The target was an Rrf2 family transcriptional regulator from Bacteroidota.

Target sequence: MFSKTCTYAIKIVIHLANRHADGKDRSDLKDITEGIDSPMAFTAKVLQQLTRSGITESTRGRSGGISLSSPLTVSMADVIQAIDGDALMSGCLLGFKECSDSHPCPMHHKYKPIRAQLNTALINTSMNGLASAMATTNSHLKEPSAN

Starting binder sequence: MDDDDDSESQRKEIKALYHELVKLAEKLMKLLIEILDDGDYDEEMIQKILQAIAILQFLIEMLQDAINNS

The two are predicted to dock like this:
């Protein structure tokens, strides 16, 4: 199941990528929460996971804030791995062996190559590129007309 | 090269990615149907396929919106 945590992690990274493009490398929790229309406590939880995984970094002090560690190179695969990696990634890039051990069904051979193609597509999806494309048309970080 | 050329190049890349992801989602849906029809399935694999499909659907919707509004 695609987690709400992962959905909001993607929205946060797109928001931060847009801020980097605007020359605003730093965001605080309030800015991010407003930008993605998410409860502050939930947003903070997602950010903690992203920071632990090295996707974002948090800098203390007057000029501090939250920013992307690699704003030009972070991929969709990196974000999903940071949030759902344990559930999805066991058997993705690193865990084909574990999948083989725990579920030797007849369809396993058909799934492995599709999963590899999915992982490649996600690795090749730049969050900076996605954010730029969305900024030229319309932002979908908030639910449209969601009030 | 200016910003307008970059926008057209990004649009072409977005369309190519969109079609690639749609193709991949179709493969996963076909595989899921095959597994369910067989009746001999691993619940963990079903959940992983559903997760992969959900990720693809989210990405496809984002790309579709970008394409339709550009």
């Amino acid at each position: 199941m695609f987690s709400k945590t992962c959905t909001y992690a993607i929205k946060i990274v797109i928001h931060l990528a847009n801020r980097h493009a605007d020359g605003k490398d730093r965001s605080d929790l309030k800015d991010i929460t407003e930008g993605i229309d998410s409860p502050m406590a939930f947003t903070a939880k997602v950010l903690q996971q992203l920071t632990r995984s090295g996707i974002t970094e948090s800098t203390r002090g007057r000029s501090g804030g939250i920013s992307l560690s690699s704003p030009l190179t972070v991929s969709m695969a990196d974000v999903i791995q940071a949030i759902d990696g344990d559930a999805l990634m066991s058997g993705c890039l690193l865990g084909f062996k574990e999948c083989s051990d725990s579920h030797p069904c007849p369809m396993h051979h058909k799934y492995k190559p599709i999963r590899a193609q999915l992982n490649t597509a996600l690795i090749n999806t730049s969050m900076n590129g996605l954010a730029s494309a969305m900024a030229t048309t319309n932002s979908h970080l908030k639910e449209p007309s969601a009030n | 090269m200016d910003d307008d050329d970059d926008s057209e190049s990004q649009r072409k890349e977005i369309k190519a990615l969109y079609h690639e992801l749609v193709k991949l989602a179709e493969k996963l849906m076909k595989l899921l149907i095959e597994i369910l029809d067989d009746g001999d399935y691993d619940e963990e694999m079903i959940q992983k396929i559903l997760q992969a499909i959900a990720i693809l659907q989210f990405l496809i919707e984002m790309l579709q919106d970008a394409i339709n509004n550009s």

All structures and binding effects were predicted from computer-generated interfaces, not measured.

## Round 1: Position 7

Binding was examined for the S7K variant, and the predicted result was parity with the starting design. Early in the binder's first helix, serine had only grazed target T136. The longer lysine rested against it without evident benefit, so the start remained the working design.

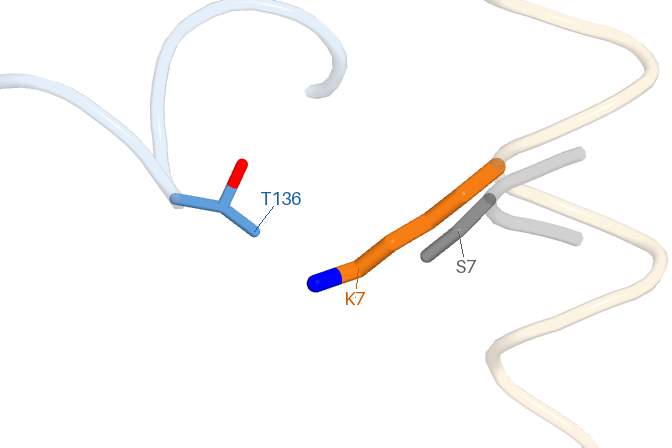
S7K beside target T136, with the old side chain gray, the new one orange and target residues blue. Throughout, dashed lines are the polar contacts of just the one model drawn; the text follows the consensus of the predictions, so the two can differ.

## Round 2: Position 56

For L56F, binding was expected to be weaker than the working design's. This second-helix position still met target L118, but the binder shifted, trading contacts with target F2, C105 and I114 for L94 and F96. The rigid ring may have been too bulky, and leucine stayed.

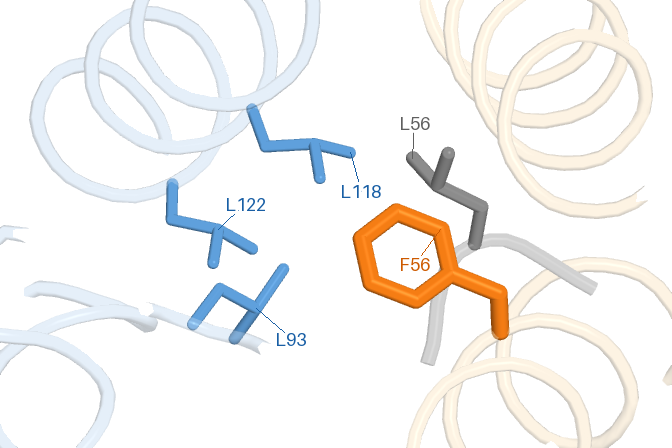
L56F with target L93, L118 and L122.

## Round 3: Positions 7 and 69

S7K with N69K probably made no difference to predicted binding. K7 found no lasting partner, and near the binder's C-terminus, K69 merely brushed target T137 and N138, where asparagine had sat against T137. The binder moved and its F58 left target F2. Neither edit was kept.

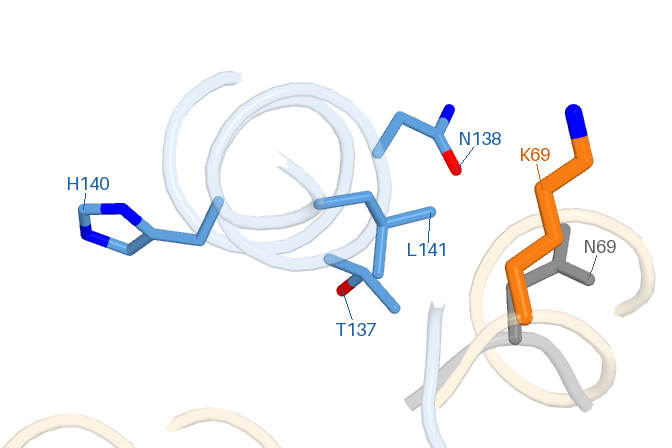
N69K with target T137, N138, H140 and L141.

## Round 4: Position 55

The I55V variant, modelled with the target, seemed no different as a binder. In the second helix, the shorter valine held target F2 but no longer reached I80. A smaller hydrophobic side chain was apparently tolerated, but without a gain, isoleucine remained.

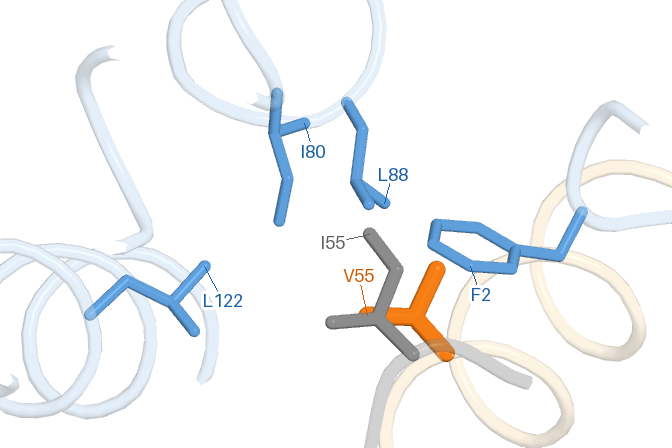
I55V with target F2, I80, L88 and L122.

## Round 5: Positions 51, 56 and 59

Q51L, L56W and L59V together were predicted to make the binder less potent, and were dropped. The original second-helix residues had touched target M1, L118 and M76, respectively. The variant could not be placed reliably, so crowding by tryptophan, echoing L56F, was only a guess.

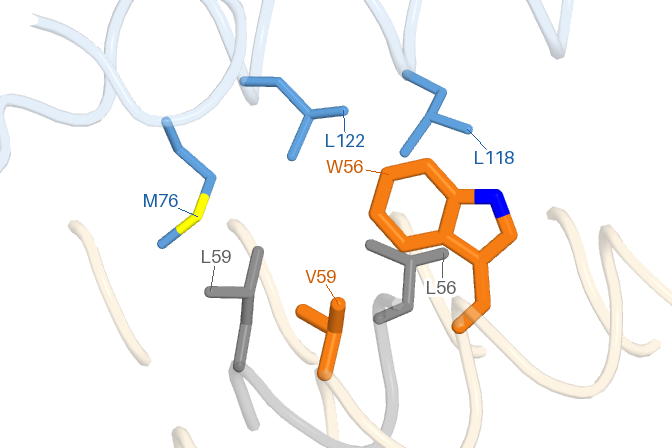
L56W and L59V laid onto the earlier design's pose, with target M76, L118 and L122.

## Round 6: Positions 42, 45 and 65

The model suggested that D42Y, M45L and D65Q left affinity higher than before. In the loop between the binder's helices, aspartate had lacked a steady partner, whereas tyrosine lay against target C105 and M107. Nearby L45 kept target M107 and Y111 and exchanged C105 for H108, while position 65 stayed out of contact. Added hydrophobic burial may have helped, though no edit could be credited alone. All three entered the working design.

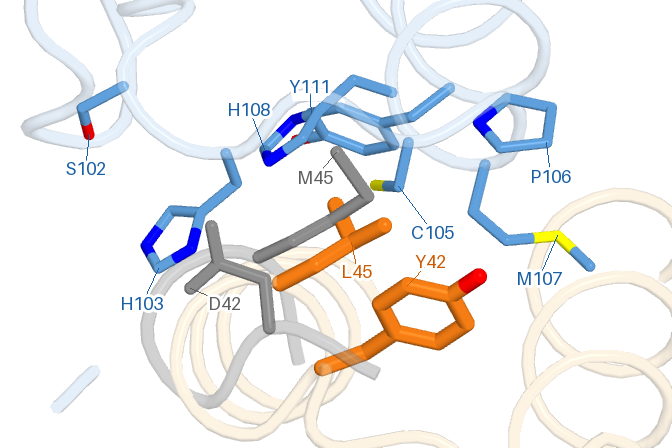
M45L and D42Y with target S102, H103, C105, P106, M107, H108 and Y111.

## Round 7: Positions 42 and 55

Y42W and I55T were examined together, and the predicted result was a large loss against the working design. The loop tryptophan touched target C105 and P106 but lost M107, and T55 kept target F2 but lost L94. Binder E44 also approached the like-charged target E98. That repulsion, or a polar threonine in hydrophobic surroundings, could have contributed. The pair was discarded.

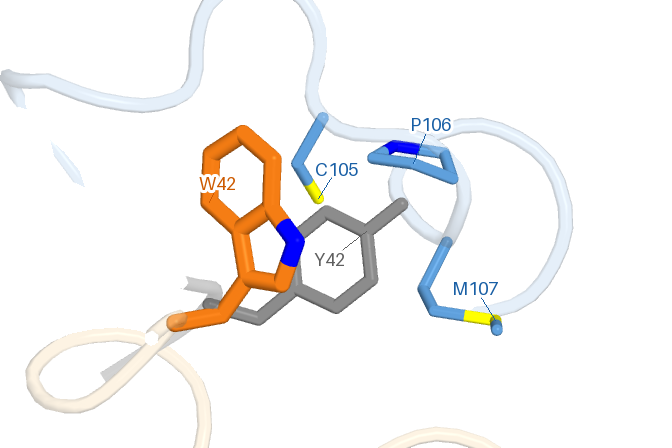
Y42W with target C105, P106 and M107.

## Round 8: Positions 51, 58 and 59

With Q51W, F58N and L59K, binding was expected to be far weaker, and the edits were not kept. Binder Q51 had hydrogen-bonded to target M1's backbone, F58 had covered target F2, T7 and I10, and L59 had met M76. No trustworthy pose emerged, but putting polar and charged groups on this largely hydrophobic face was plausibly costly.

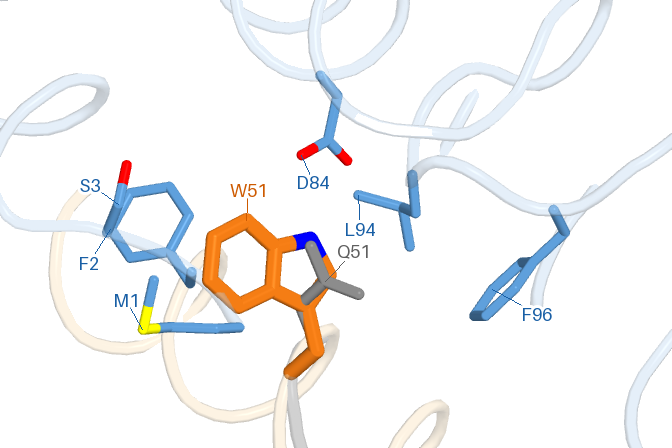
Q51W laid onto the earlier design's pose, with target M1, F2, S3, D84, L94 and F96.

## Round 9: Positions 17, 33 and 42

L17M, I33Q and Y42D probably left predicted binding unchanged. In the first helix, M17 lost leucine's contact with target T125, and position 33 remained unengaged. The restored loop aspartate gave up target C105 and M107 but touched F96 and hydrogen-bonded to H108. Tyrosine therefore seemed dispensable here, although the working design retained it and took none of these edits.

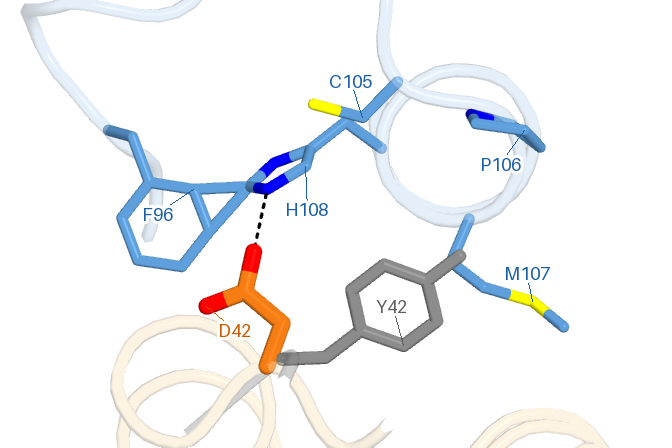
Y42D with target F96, C105, P106, M107 and H108.

## Round 10: Position 7

Modelled on the current working design, the S7K variant seemed to bind about equally well. Neither serine nor lysine engaged the target consistently, suggesting that this position lay at the interface's fringe. Serine stayed.

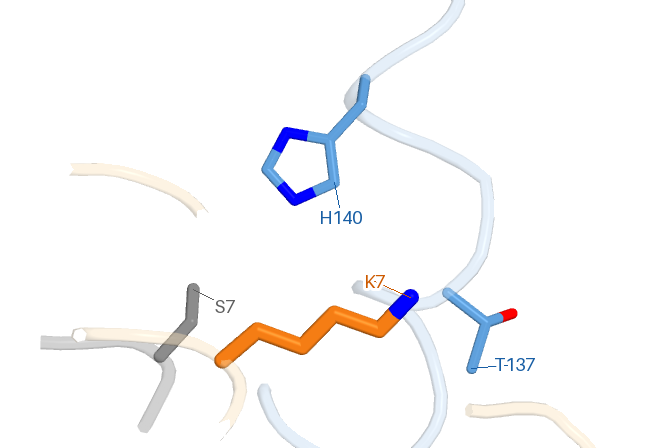
S7K with target T137 and H140.

## Round 11: Positions 51 and 59

Q51Y with L59Y was predicted to make the binder more potent. Y51 gave up glutamine's hydrogen bond to target M1's backbone for one to D84, and spread across M1, F2, A87 and L88. Y59 kept leucine's contact with target M76, added L122 and hydrogen-bonded to T125. Tyrosine pairs a broad ring with a hydroxyl, which plausibly suited these mixed hydrophobic and polar sites. Both edits were carried forward, their separate contributions unknown.

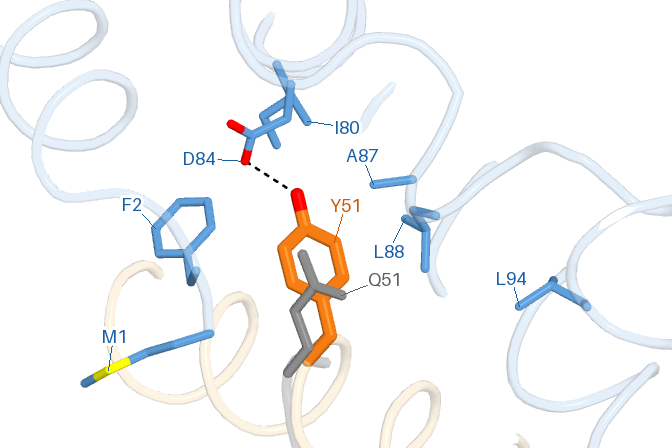
Q51Y with target M1, F2, I80, D84, A87, L88 and L94.

## Round 12: Position 52

The model suggested that A52D raised affinity. This second-helix alanine had scarcely reached target L88 and L118. Aspartate formed a salt bridge with target R115 and a hydrogen bond to Y111, while nestling against L118. Those partners likely repaid the cost of bringing a charge into the interface, and D52 joined the working design.

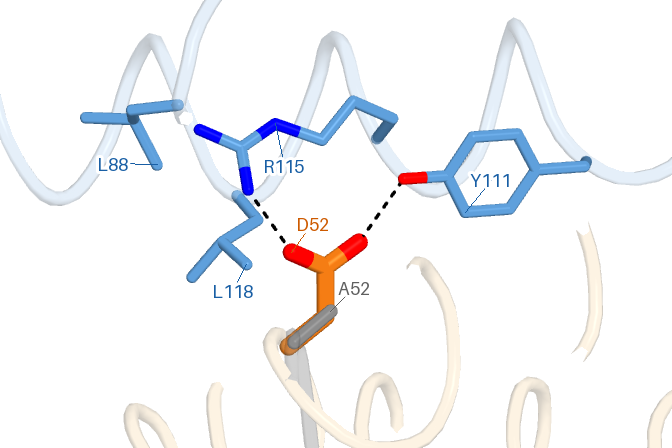
A52D with target L88, Y111, R115 and L118.

## Round 13: Positions 28, 42 and 54

Binding was examined for L28A, Y42D and A54S together, and the predicted result was a large loss. In the first helix, A28 only skimmed target Y111 and I114, which leucine had covered. D42 lost target C105 and M107, while S54 gained a hydrogen bond to target F2's backbone. The binder shifted, breaking its E34 salt bridge with target K110. Since Y42D had been tolerated in another combination, a cavity at position 28 was a reasonable suspect. None was kept.

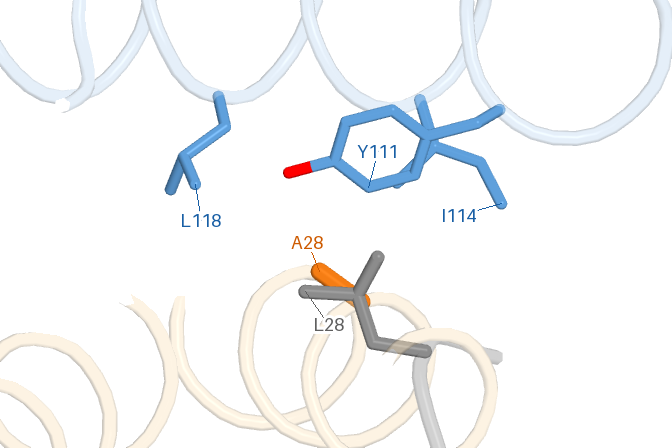
L28A with target Y111, I114 and L118.

## Round 14: Positions 10 and 28

For Q10M with L28W, binding was expected to be much weaker than the working design's. M10 settled against target S132 and A133, where glutamine had made only glancing contact. W28 kept target Y111 and I114 and reached R115, but binder D52 lost its hydrogen bond to Y111, and binder E34 and D38 left M107. The large ring may have disturbed its neighbours' fit. Both edits were dropped.

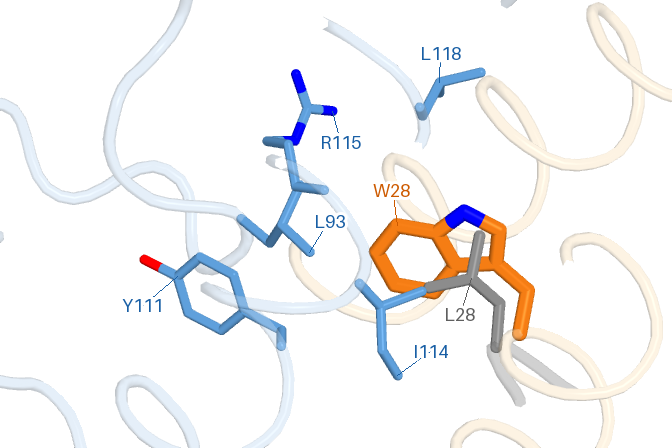
L28W with target L93, Y111, I114, R115 and L118.

## Round 15: Positions 7, 17 and 35

S7K, L17Q and I35M probably had no net effect on predicted binding. Along the first helix, K7 remained free, Q17 came lightly against target A121, and M35 met target M107 as isoleucine had. Binder Q10 gained hydrogen bonds to target S132 and T136 without apparent reward. The working design stood.

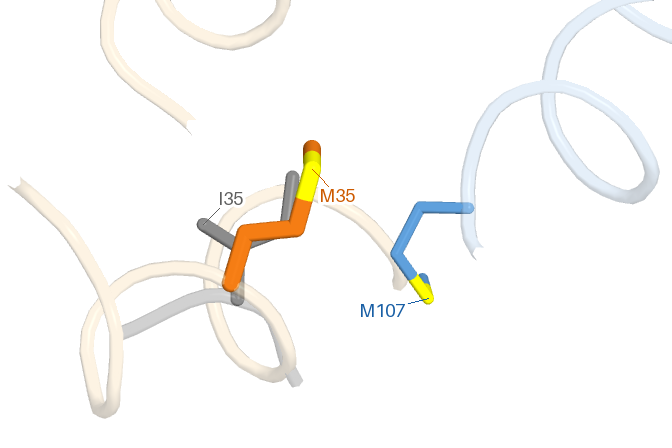
I35M with target M107.

## Round 16: Positions 7, 24 and 66

The variant carrying S7K, L24I and A66I, modelled in complex, seemed comparable to the working design. K7 again had no partner, and first-helix I24 preserved leucine's contacts with target Q117 and L118. Late in the second helix, I66 added target A133 to alanine's M134, but binder M62 lost target I10. These changes may have balanced out, and none was adopted.

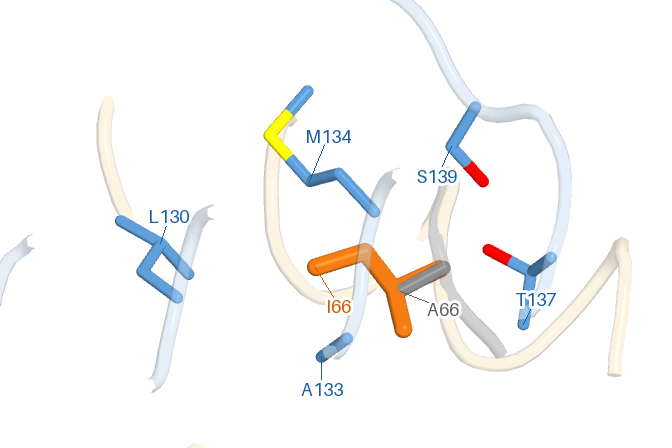
A66I with target L130, A133, M134, T137 and S139.

## The final design

The best design came from round 12 and carried D42Y, M45L, Q51Y, A52D, L59Y and D65Q. It was predicted to bind far better than the start, with a confidently modelled interface.

Final sequence: MDDDDDSESQRKEIKALYHELVKLAEKLMKLLIEILDDGDYYEELIQKILYDIAILQFYIEMLQQAINNS

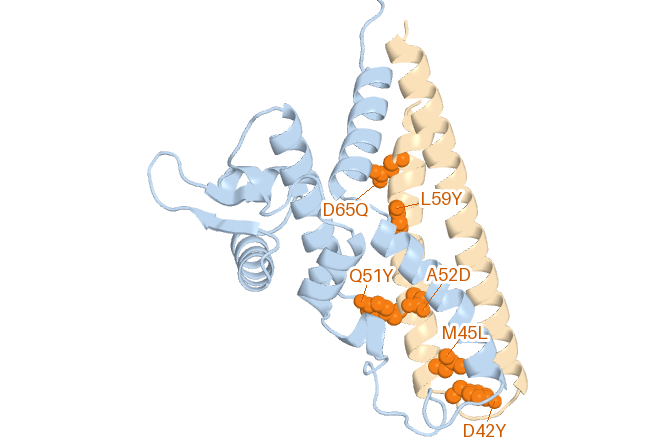
The final complex, with the target pale blue, the binder pale orange and side chains differing from the start as orange spheres.

## What the predictions favored

The predictions favored a hydrophobic binder face with well-matched polar groups. Medium-sized aliphatic side chains suited binder position 28 against target Y111 and I114, position 45 against M107 and Y111, position 55 against F2, and position 56 against L118. Binder F58 supplied a ring for target F2, T7 and I10.

The clearest single gain came from aspartate at binder position 52, facing target R115 and Y111. Tyrosines at 51 and 59 were favored as a pair, combining packing with hydrogen bonds to target D84 and T125. Binder positions 7, 17, 24, 35 and 66 tolerated the edits tried without improving.

The predictions argued against an aromatic ring at binder position 56. Less certainly, because those edits came in combinations, they disfavored much smaller or larger residues at 28, threonine at 55, asparagine at 58 and lysine at 59.